# Reshaping an antibody against a Clostridium protein

The starting design is an antibody Fv, a heavy and a light variable domain, that has no well-defined position on its target. That target is a putative Se/S carrier protein-like domain-containing protein from Clostridium, possibly just one domain of it. All structures and outcomes here are model predictions, plausible but untested by experiment.

Target: MDNSCIVVFNSSSNSIHMFKILKDQRLSVDLISTPCTISSGCSRAIKFSLSDLDKVIKSIEEDKIIVKGIYEKVYTSTAFYYKKIY

Starting design: VH: EVQLVQSGAEVKKPGESLKISCKGSGYISKRSAVGWVRQMPGEGLEWLGIIPLKDSETKYSPSFQGQVTISVDKSINTAYLHWSSLKASDTAMYFCARSTLYISGDKFYPLGAGPWGQGTLVTVSS VL: EIQMTQSPSTLSASVGDRVTITCRASQSVDSFLAWYQQKPGKAPKLLIYKVNVLQSGVPSRFSASGSGTEFTLTISGLQPDDFATYYCQQHYSEPYAFGQGTKVEIK

The predicted pose of the binder on its target:
Amino acid sequence: MDNSCIVVFNSSSNSIHMFKILKDQRLSVDLISTPCTISSGCSRAIKFSLSDLDKVIKSIEEDKIIVKGIYEKVYTSTAFYYKKIY
Amino acid sequence: EVQLVQSGAEVKKPGESLKISCKGSGYISKRSAVGWVRQMPGEGLEWLGIIPLKDSETKYSPSFQGQVTISVDKSINTAYLHWSSLKASDTAMYFCARSTLYISGDKFYPLGAGPWGQGTLVTVSS
Amino acid sequence: EIQMTQSPSTLSASVGDRVTITCRASQSVDSFLAWYQQKPGKAPKLLIYKVNVLQSGVPSRFSASGSGTEFTLTISGLQPDDFATYYCQQHYSEPYAFGQGTKVEIK
């Protein structure tokens, strides 16, 4: 299990804003395209480690950032899927 | 950083009521729950129950259902454990702890308890 | 109710040893399993949650694995600070039971 999570946004400005906040906290994060299984539109997500979940939630709530949700990457024997956890 | 500060030690007699508190300082996510854990002298940890901060539907261990009440006052970030009538067997150390809630569908799963309060020793004796 | 059983109940070890503690659930707890360390007179400290996610500030010599009904906590290179009692806890189904504890003592 790689303990990977993504936070998904409906707007590019929110994703860029949050990415800056998390980078300023020196978290190991990547800006990625939202997986098609979560969103049919063009949207951005931020990949982060589950171990940083509390810090990510804190940033969302303190800075009142609008997010679509947080998803955990869950592996099966041969594949993976994203499970909404926030 | 969240810190949980519990009310001080209590010495009580059987039949008395008691309400102990667990106050959070710092930021506490609305996606949190506060749990209560008992530890009798020289023994392990026993889960008593948990209260989500947002929806407030308390869950209790069946062993303690009806014996204690767990509540929260969101305006002061304080959770409570309340006995209406103490018994000598209630003598123990009581801890509160915060958990981030992992949500899947309509269900909530606490992601392990931390941080913890420092504990409140409750002594009930004649 | 899901019962959590730890083994061993007590473990004697020396500084530098590799220590393994097992936690077994009577029913599947999926991946909702946490590990705690407790020293006498102190509150428990969260070490690991969601089976294998190390809490911030916990040394990397702590690791854990497992799924479903069987889980292990491993301390690689035991340090003096690691002599304590360790508990597992499932967070899958109420009551969110703890194991009975494993006391790690100096040999």

H: and L: mark the antibody's heavy and light chains, each numbered sequentially; residues without a prefix belong to the target. Each round makes swaps in the best design so far, called the reference.

## Round 1: What does L:Val53→Ser do?

This CDR-L2 valine has no dependable contacts, since the antibody is not yet placed.

Result: The swap is predicted to be damaging. The placement stays uncertain, so contacts cannot explain why.

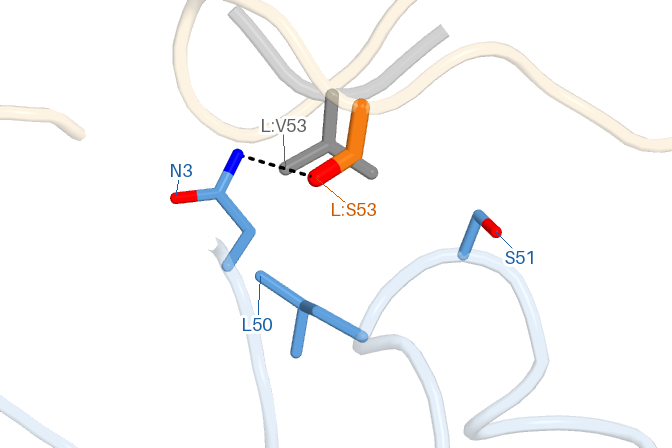
L:Val53→Ser near Asn3, Leu50 and Ser51, with the old side chain gray, the new one orange and target residues blue. Only one of the repeated predictions is pictured each time, with dashes for its possible hydrogen bonds; only those that persist from model to model count as bonds in the text.

## Round 2: How does H:Tyr27→Asn/H:Leu101→His fare?

Polar side chains replace a CDR-H1 aromatic and a CDR-H3 leucine, neither with known partners.

Result: Together they are predicted to be damaging. No clear pose emerges, and neither swap can be singled out.

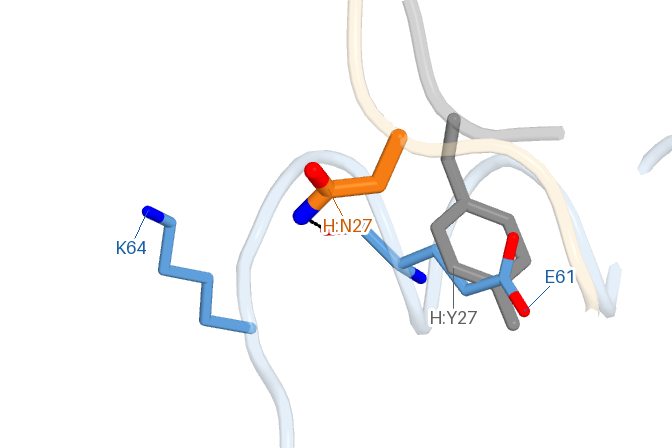
H:Tyr27→Asn with Glu61 and Lys64, the old binder laid onto the new pose.

## Round 3: What comes of H:Ser29→Asn?

This CDR-H1 serine, also without established contacts, becomes a larger amide.

Result: The prediction is a damaging change. The antibody remains unsettled, leaving the cause unclear.

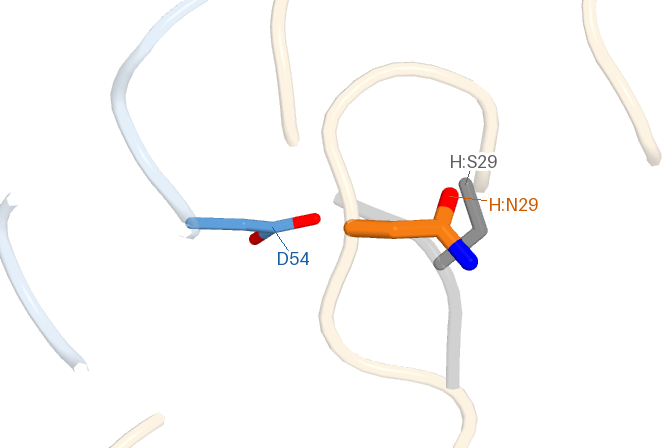
H:Ser29→Asn with Asp54, the old binder laid onto the new pose.

## Round 4: What about H:Tyr27→Lys/H:Lys30→His?

The pair shifts a positive charge along CDR-H1, where neither old residue has a defined partner.

Result: This too is predicted to be damaging, with no reliable interface to interpret.

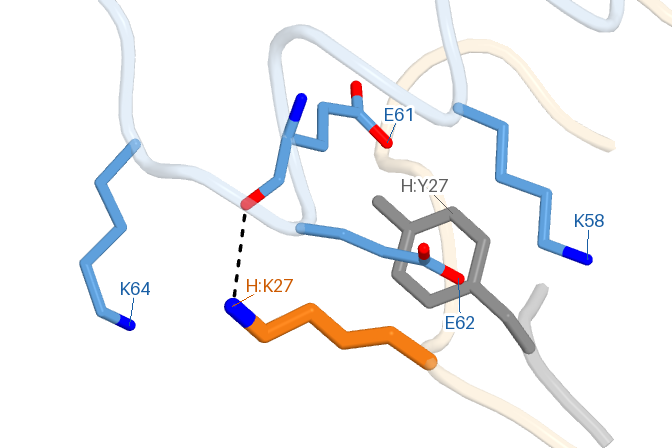
H:Tyr27→Lys with Lys58, Glu61, Glu62 and Lys64.

## Round 5: What does H:Arg31→Asn do?

A long, charged CDR-H1 residue with no assignable contacts becomes short and neutral.

Result: The swap is predicted to be advantageous and joins the reference. The antibody now takes a definite position, with H:Asn31 against Ile57 on a target helix and Tyr86 on a strand. A compact polar residue probably fits here more easily than arginine.

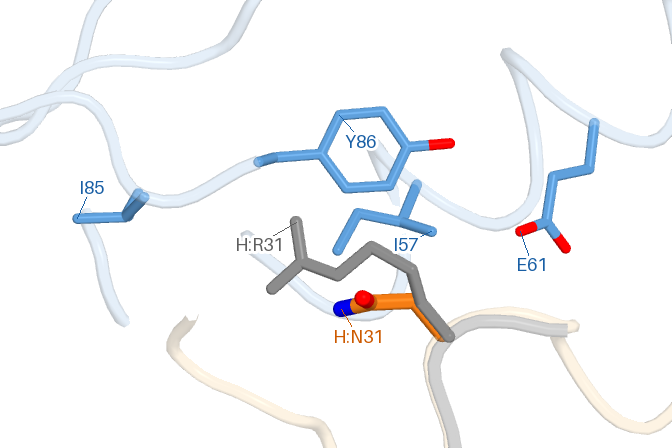
H:Arg31→Asn with Ile57, Glu61, Ile85 and Tyr86.

## Round 6: How does H:Asn31→Leu fare?

The amide resting on Ile57 and Tyr86 gives way to a hydrocarbon of similar size.

Result: Leucine is predicted to be strongly damaging. The defined pose disappears, suggesting that polarity matters here despite the greasy neighbours.

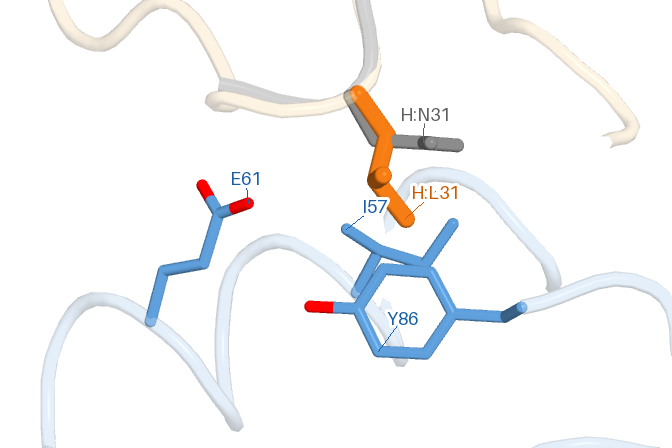
H:Asn31→Leu with Ile57, Glu61 and Tyr86, the variant laid onto the earlier pose.

## Round 7: What comes of L:Tyr49→Phe?

This framework tyrosine only grazes Leu50 and Ser51 in a target loop. The swap removes its hydroxyl.

Result: The change is predicted to be strongly advantageous and is carried forward. L:Phe49 lies against both residues, and H:Thr100 gains contact with Leu53. Without a hydroxyl to keep hydrated, the ring can presumably sit closer.

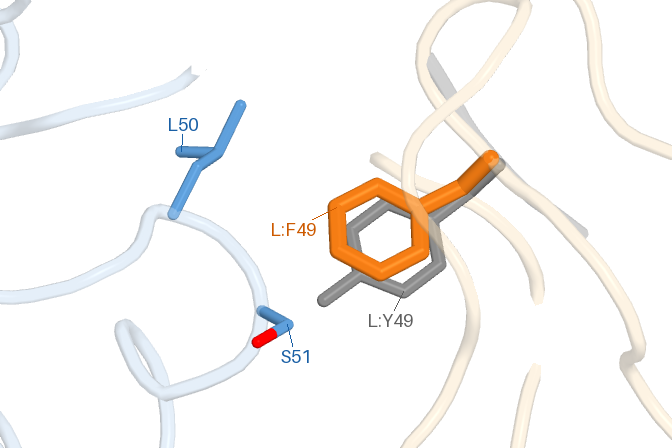
L:Tyr49→Phe with Leu50 and Ser51.

## Round 8: What does H:Leu111→Val do?

This CDR-H3 leucine brushes Leu53 on the helix.

Result: Shortening it is predicted to be damaging. Valine makes no lasting target contact and may lack the shape needed to reach.

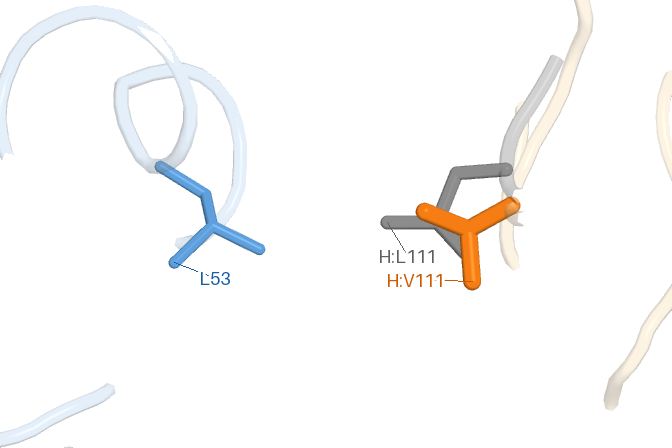
H:Leu111→Val with Leu53.

## Round 9: What about H:Leu111→Phe?

The same leucine, lightly touching Leu53, now becomes an aromatic ring.

Result: Here the prediction is strongly damaging. H:Phe111 has no stable contact either. Hydrogen bonds form from H:Tyr102 to Lys83 and from L:Ser56 to Lys55, but H:Asn31 leaves Ile57 and H:Thr100 leaves Leu53. Since both smaller and larger residues do worse, leucine's shape may help seat the loop.

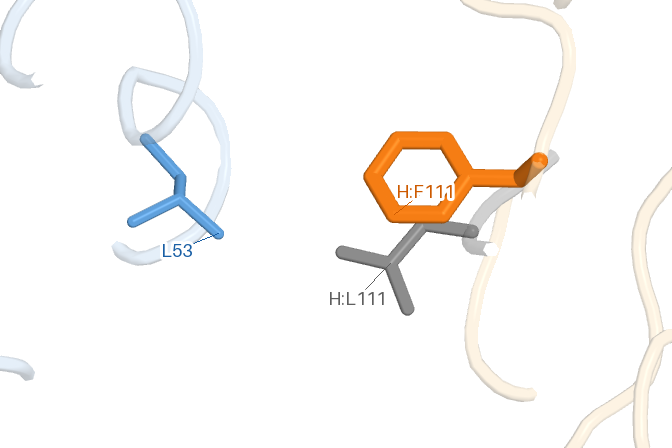
H:Leu111→Phe with Leu53.

## Round 10: How does L:Lys50→Asn fare?

This CDR-L2 lysine leans on Leu50 and forms a salt bridge with Glu72 on a strand.

Result: The swap is predicted to be severely damaging. The antibody loses its clear placement. Asparagine lacks both the charge and the long hydrocarbon stem, and either could matter.

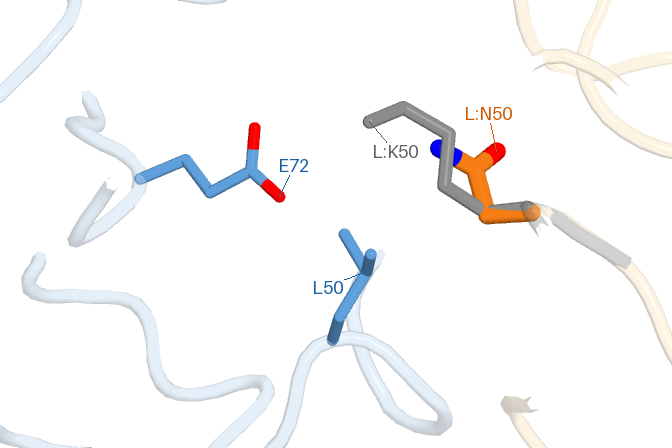
L:Lys50→Asn with Leu50 and Glu72, the variant laid onto the earlier pose.

## Round 11: What comes of H:Tyr102→Pro?

This CDR-H3 tyrosine hydrogen-bonds to Glu72 and rests against Glu72 and Ile85.

Result: Proline is predicted to be strongly damaging. It keeps only Ile85. H:Ile103 now meets Tyr86, while H:Ser104 bonds to the Lys84 backbone and H:Tyr109 to Glu72. However, H:Asn31 loses Ile57 and Tyr86, and the H:Lys30 backbone releases Glu61. Proline's constrained backbone may reshape CDR-H3 at the expense of CDR-H1.

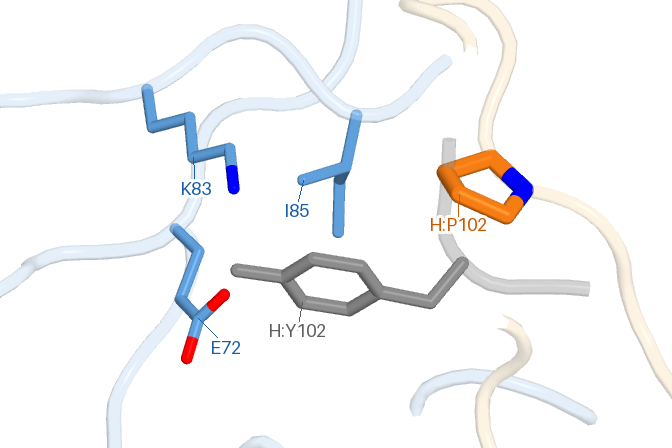
H:Tyr102→Pro with Glu72, Lys83 and Ile85.

## Round 12: What does H:Asn31→Phe do?

A large ring replaces the amide that contacts Ile57 and Tyr86.

Result: A strongly damaging effect is predicted. Phenylalanine keeps both partners, but the H:Lys30 backbone loses its hydrogen bond to Glu61. As with leucine, a nonpolar residue seems ill-suited here, perhaps disturbing the nearby backbone.

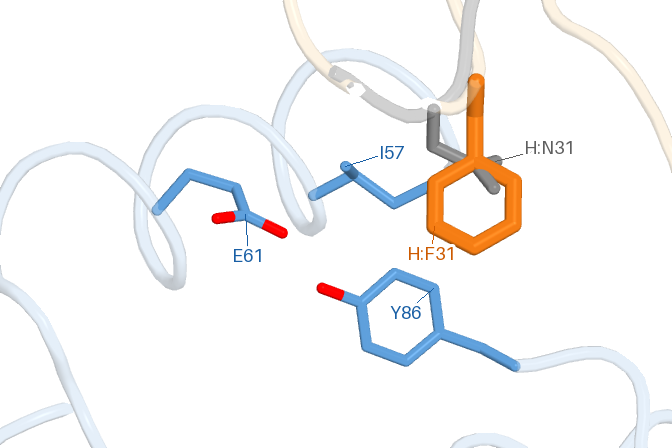
H:Asn31→Phe with Ile57, Glu61 and Tyr86.

## Round 13: How does H:Thr100→Lys/L:Leu54→Gln fare?

H:Thr100 in CDR-H3 nestles against Leu53 and Asp54 and hydrogen-bonds to the latter. L:Leu54 in CDR-L2 skims Ser51.

Result: The pair is predicted to be severely damaging. No dependable pose survives. Lysine may be too long for threonine's place, even beside an acid, but the glutamine could also be responsible.

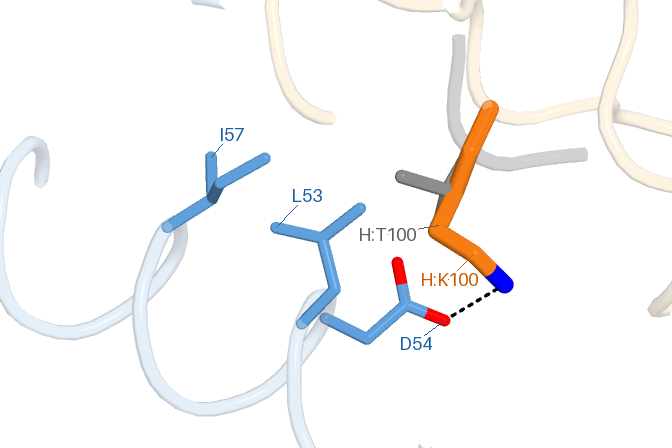
H:Thr100→Lys with Leu53, Asp54 and Ile57.

## Round 14: What about H:Ser29→Ile/H:Ile103→Leu?

H:Ser29 touches Lys58 and hydrogen-bonds to Glu61. H:Ile103 in CDR-H3 makes a backbone-to-backbone hydrogen bond with Ile85.

Result: The combination is predicted to be advantageous and becomes the reference. H:Ile29 spreads over Asp54, Ile57 and Lys58, while H:Leu103 keeps the backbone bond and adds packing against Ile85.

There are costs: H:Asn31 leaves Ile57, L:Asn52 loses a hydrogen bond to Asn3, and L:Lys50 gives up its Glu72 salt bridge and sits near the like-charged Lys83. The added nonpolar contact probably outweighs these, though neither swap earns the credit alone.

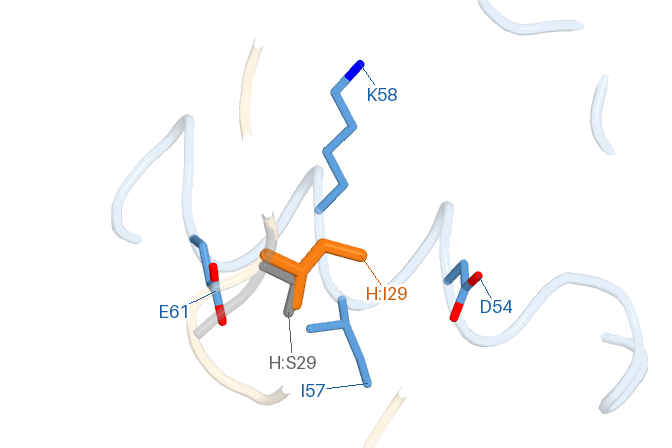
H:Ser29→Ile with Asp54, Ile57, Lys58 and Glu61.

## Round 15: What comes of L:Leu54→Ile?

This leucine, in marginal contact with Ser51, becomes its isomer.

Result: The swap is predicted to be tolerated, with essentially no change, and is not kept. Isoleucine grazes Ser51 too, although L:Lys50 slips off Leu50. This peripheral position seems to accept either shape.

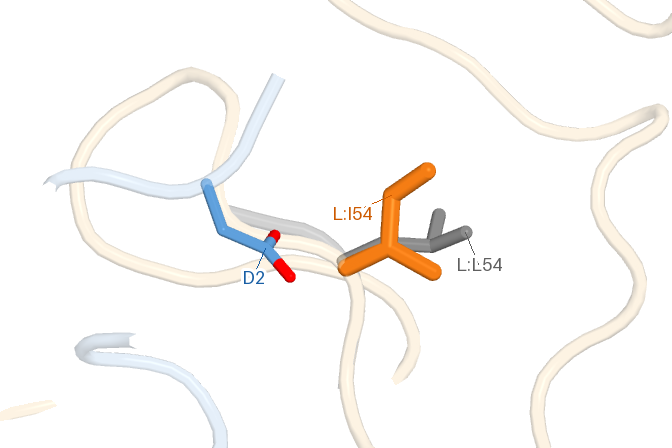
L:Leu54→Ile with Asp2.

## Round 16: What does H:Tyr27→Val do?

The tyrosine lies across Lys58, Glu61 and Glu62 and hydrogen-bonds to Glu61.

Result: Valine is predicted to be tolerated but brings no gain, so the reference stands. It touches only Glu62. H:Ile29 trades Asp54 and Ile57 for Glu61, H:Lys30 stops packing on Glu61, and L:Ser56 gains a hydrogen bond to Asp52. These rearrangements may offset the missing ring.

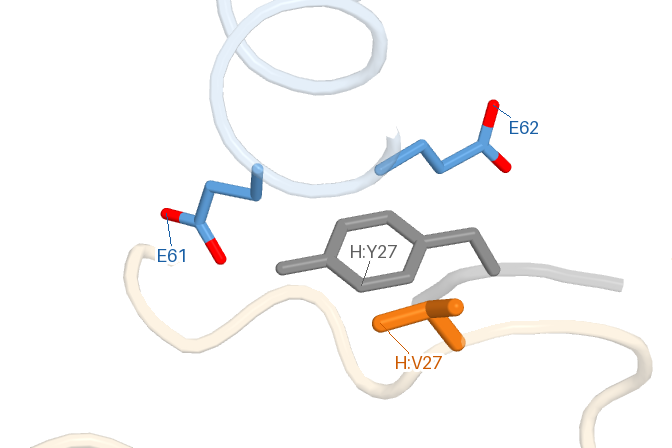
H:Tyr27→Val with Glu61 and Glu62, the old binder laid onto the new pose.

## Round 17: How does H:Ile29→Ser/H:Asn31→His fare?

H:Ile29 covers Asp54, Ile57 and Lys58. H:Asn31 contacts Tyr86 and bonds to Glu61 through its backbone.

Result: These swaps are predicted to be damaging. Serine regains its Glu61 hydrogen bond but lacks isoleucine's packing. Histidine keeps Tyr86 without the backbone bond, and H:Lys30 no longer leans on Glu61. Thinner coverage of the helix is a plausible cause, with either swap contributing.

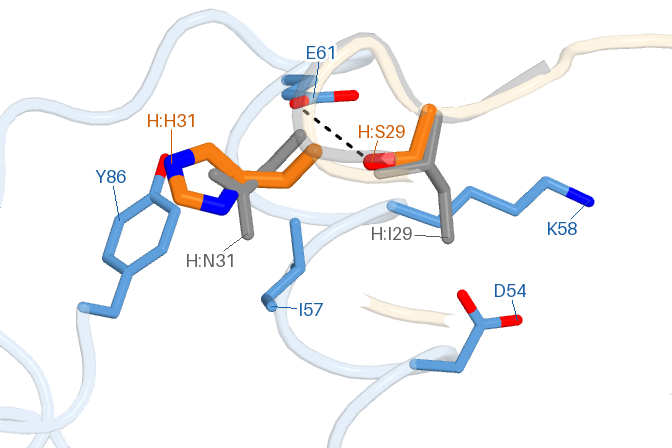
H:Ile29→Ser/H:Asn31→His with Asp54, Ile57, Lys58, Glu61 and Tyr86.

## Round 18: What about H:Tyr27→Trp/H:Leu103→Ile?

H:Tyr27 spans Lys58, Glu61 and Glu62, with a hydrogen bond to Glu61. H:Leu103 holds Ile85 by both backbone and side chain.

Result: The model predicts a strongly damaging pair. Tryptophan finds no lasting contact, and isoleucine keeps only the backbone bond. H:Ile29 shifts from Asp54 to Glu61. L:Lys50 moves away from Lys83 and recovers its Glu72 salt bridge, which apparently cannot repay the packing lost at both sites.

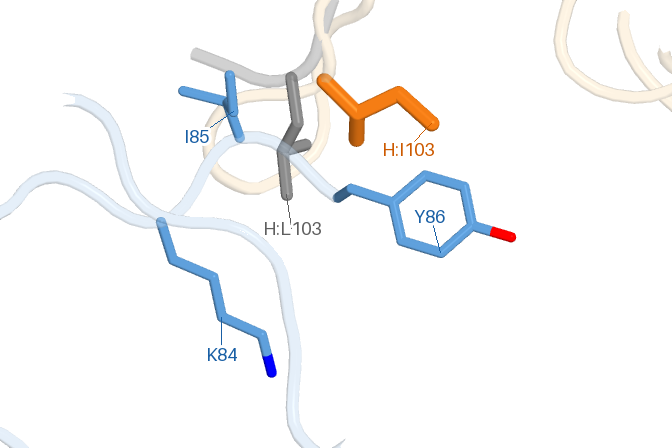
H:Leu103→Ile with Lys84, Ile85 and Tyr86.

## The best design

The best design is the round 14 reference, carrying H:Ser29→Ile/H:Arg31→Asn/H:Ile103→Leu/L:Tyr49→Phe. It is predicted to be far better than the start, with a well-defined interface.

Final design: VH: EVQLVQSGAEVKKPGESLKISCKGSGYIIKNSAVGWVRQMPGEGLEWLGIIPLKDSETKYSPSFQGQVTISVDKSINTAYLHWSSLKASDTAMYFCARSTLYLSGDKFYPLGAGPWGQGTLVTVSS VL: EIQMTQSPSTLSASVGDRVTITCRASQSVDSFLAWYQQKPGKAPKLLIFKVNVLQSGVPSRFSASGSGTEFTLTISGLQPDDFATYYCQQHYSEPYAFGQGTKVEIK

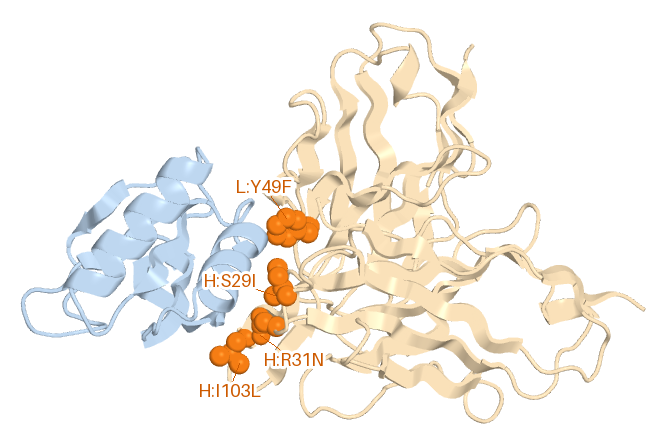
The final complex, with the target pale blue, the binder pale orange and side chains that differ from the start as orange spheres.

## What this target wants

Along the helix, the predictions favor a small polar H:Asn31, whose backbone joins that of H:Lys30 in bonding to Glu61. Asp54 takes a salt bridge from H:Arg98 and a hydrogen bond from H:Thr100. Nonpolar H:Ile29 covers the helix surface, while position H:27 accepts tyrosine or valine.

On the strands, they favor H:Tyr102 and H:Ser104 as hydrogen-bond partners for Lys83, with the tyrosine also engaging Glu72. H:Leu103 supplies backbone pairing and nonpolar contact with Ile85. At the loop around Leu50, they favor the plain ring of L:Phe49, the long L:Lys50 and the nonpolar L:Val53.

The same predictions argue against arginine, leucine or phenylalanine at H:31, proline at H:102, asparagine at L:50, and shrinking or enlarging H:Leu111. Lysine at H:100 and tryptophan at H:27 are suspect, though tried only in pairs. Across these rounds, new hydrogen bonds or a restored salt bridge are not predicted to guarantee a gain when packing is lost elsewhere.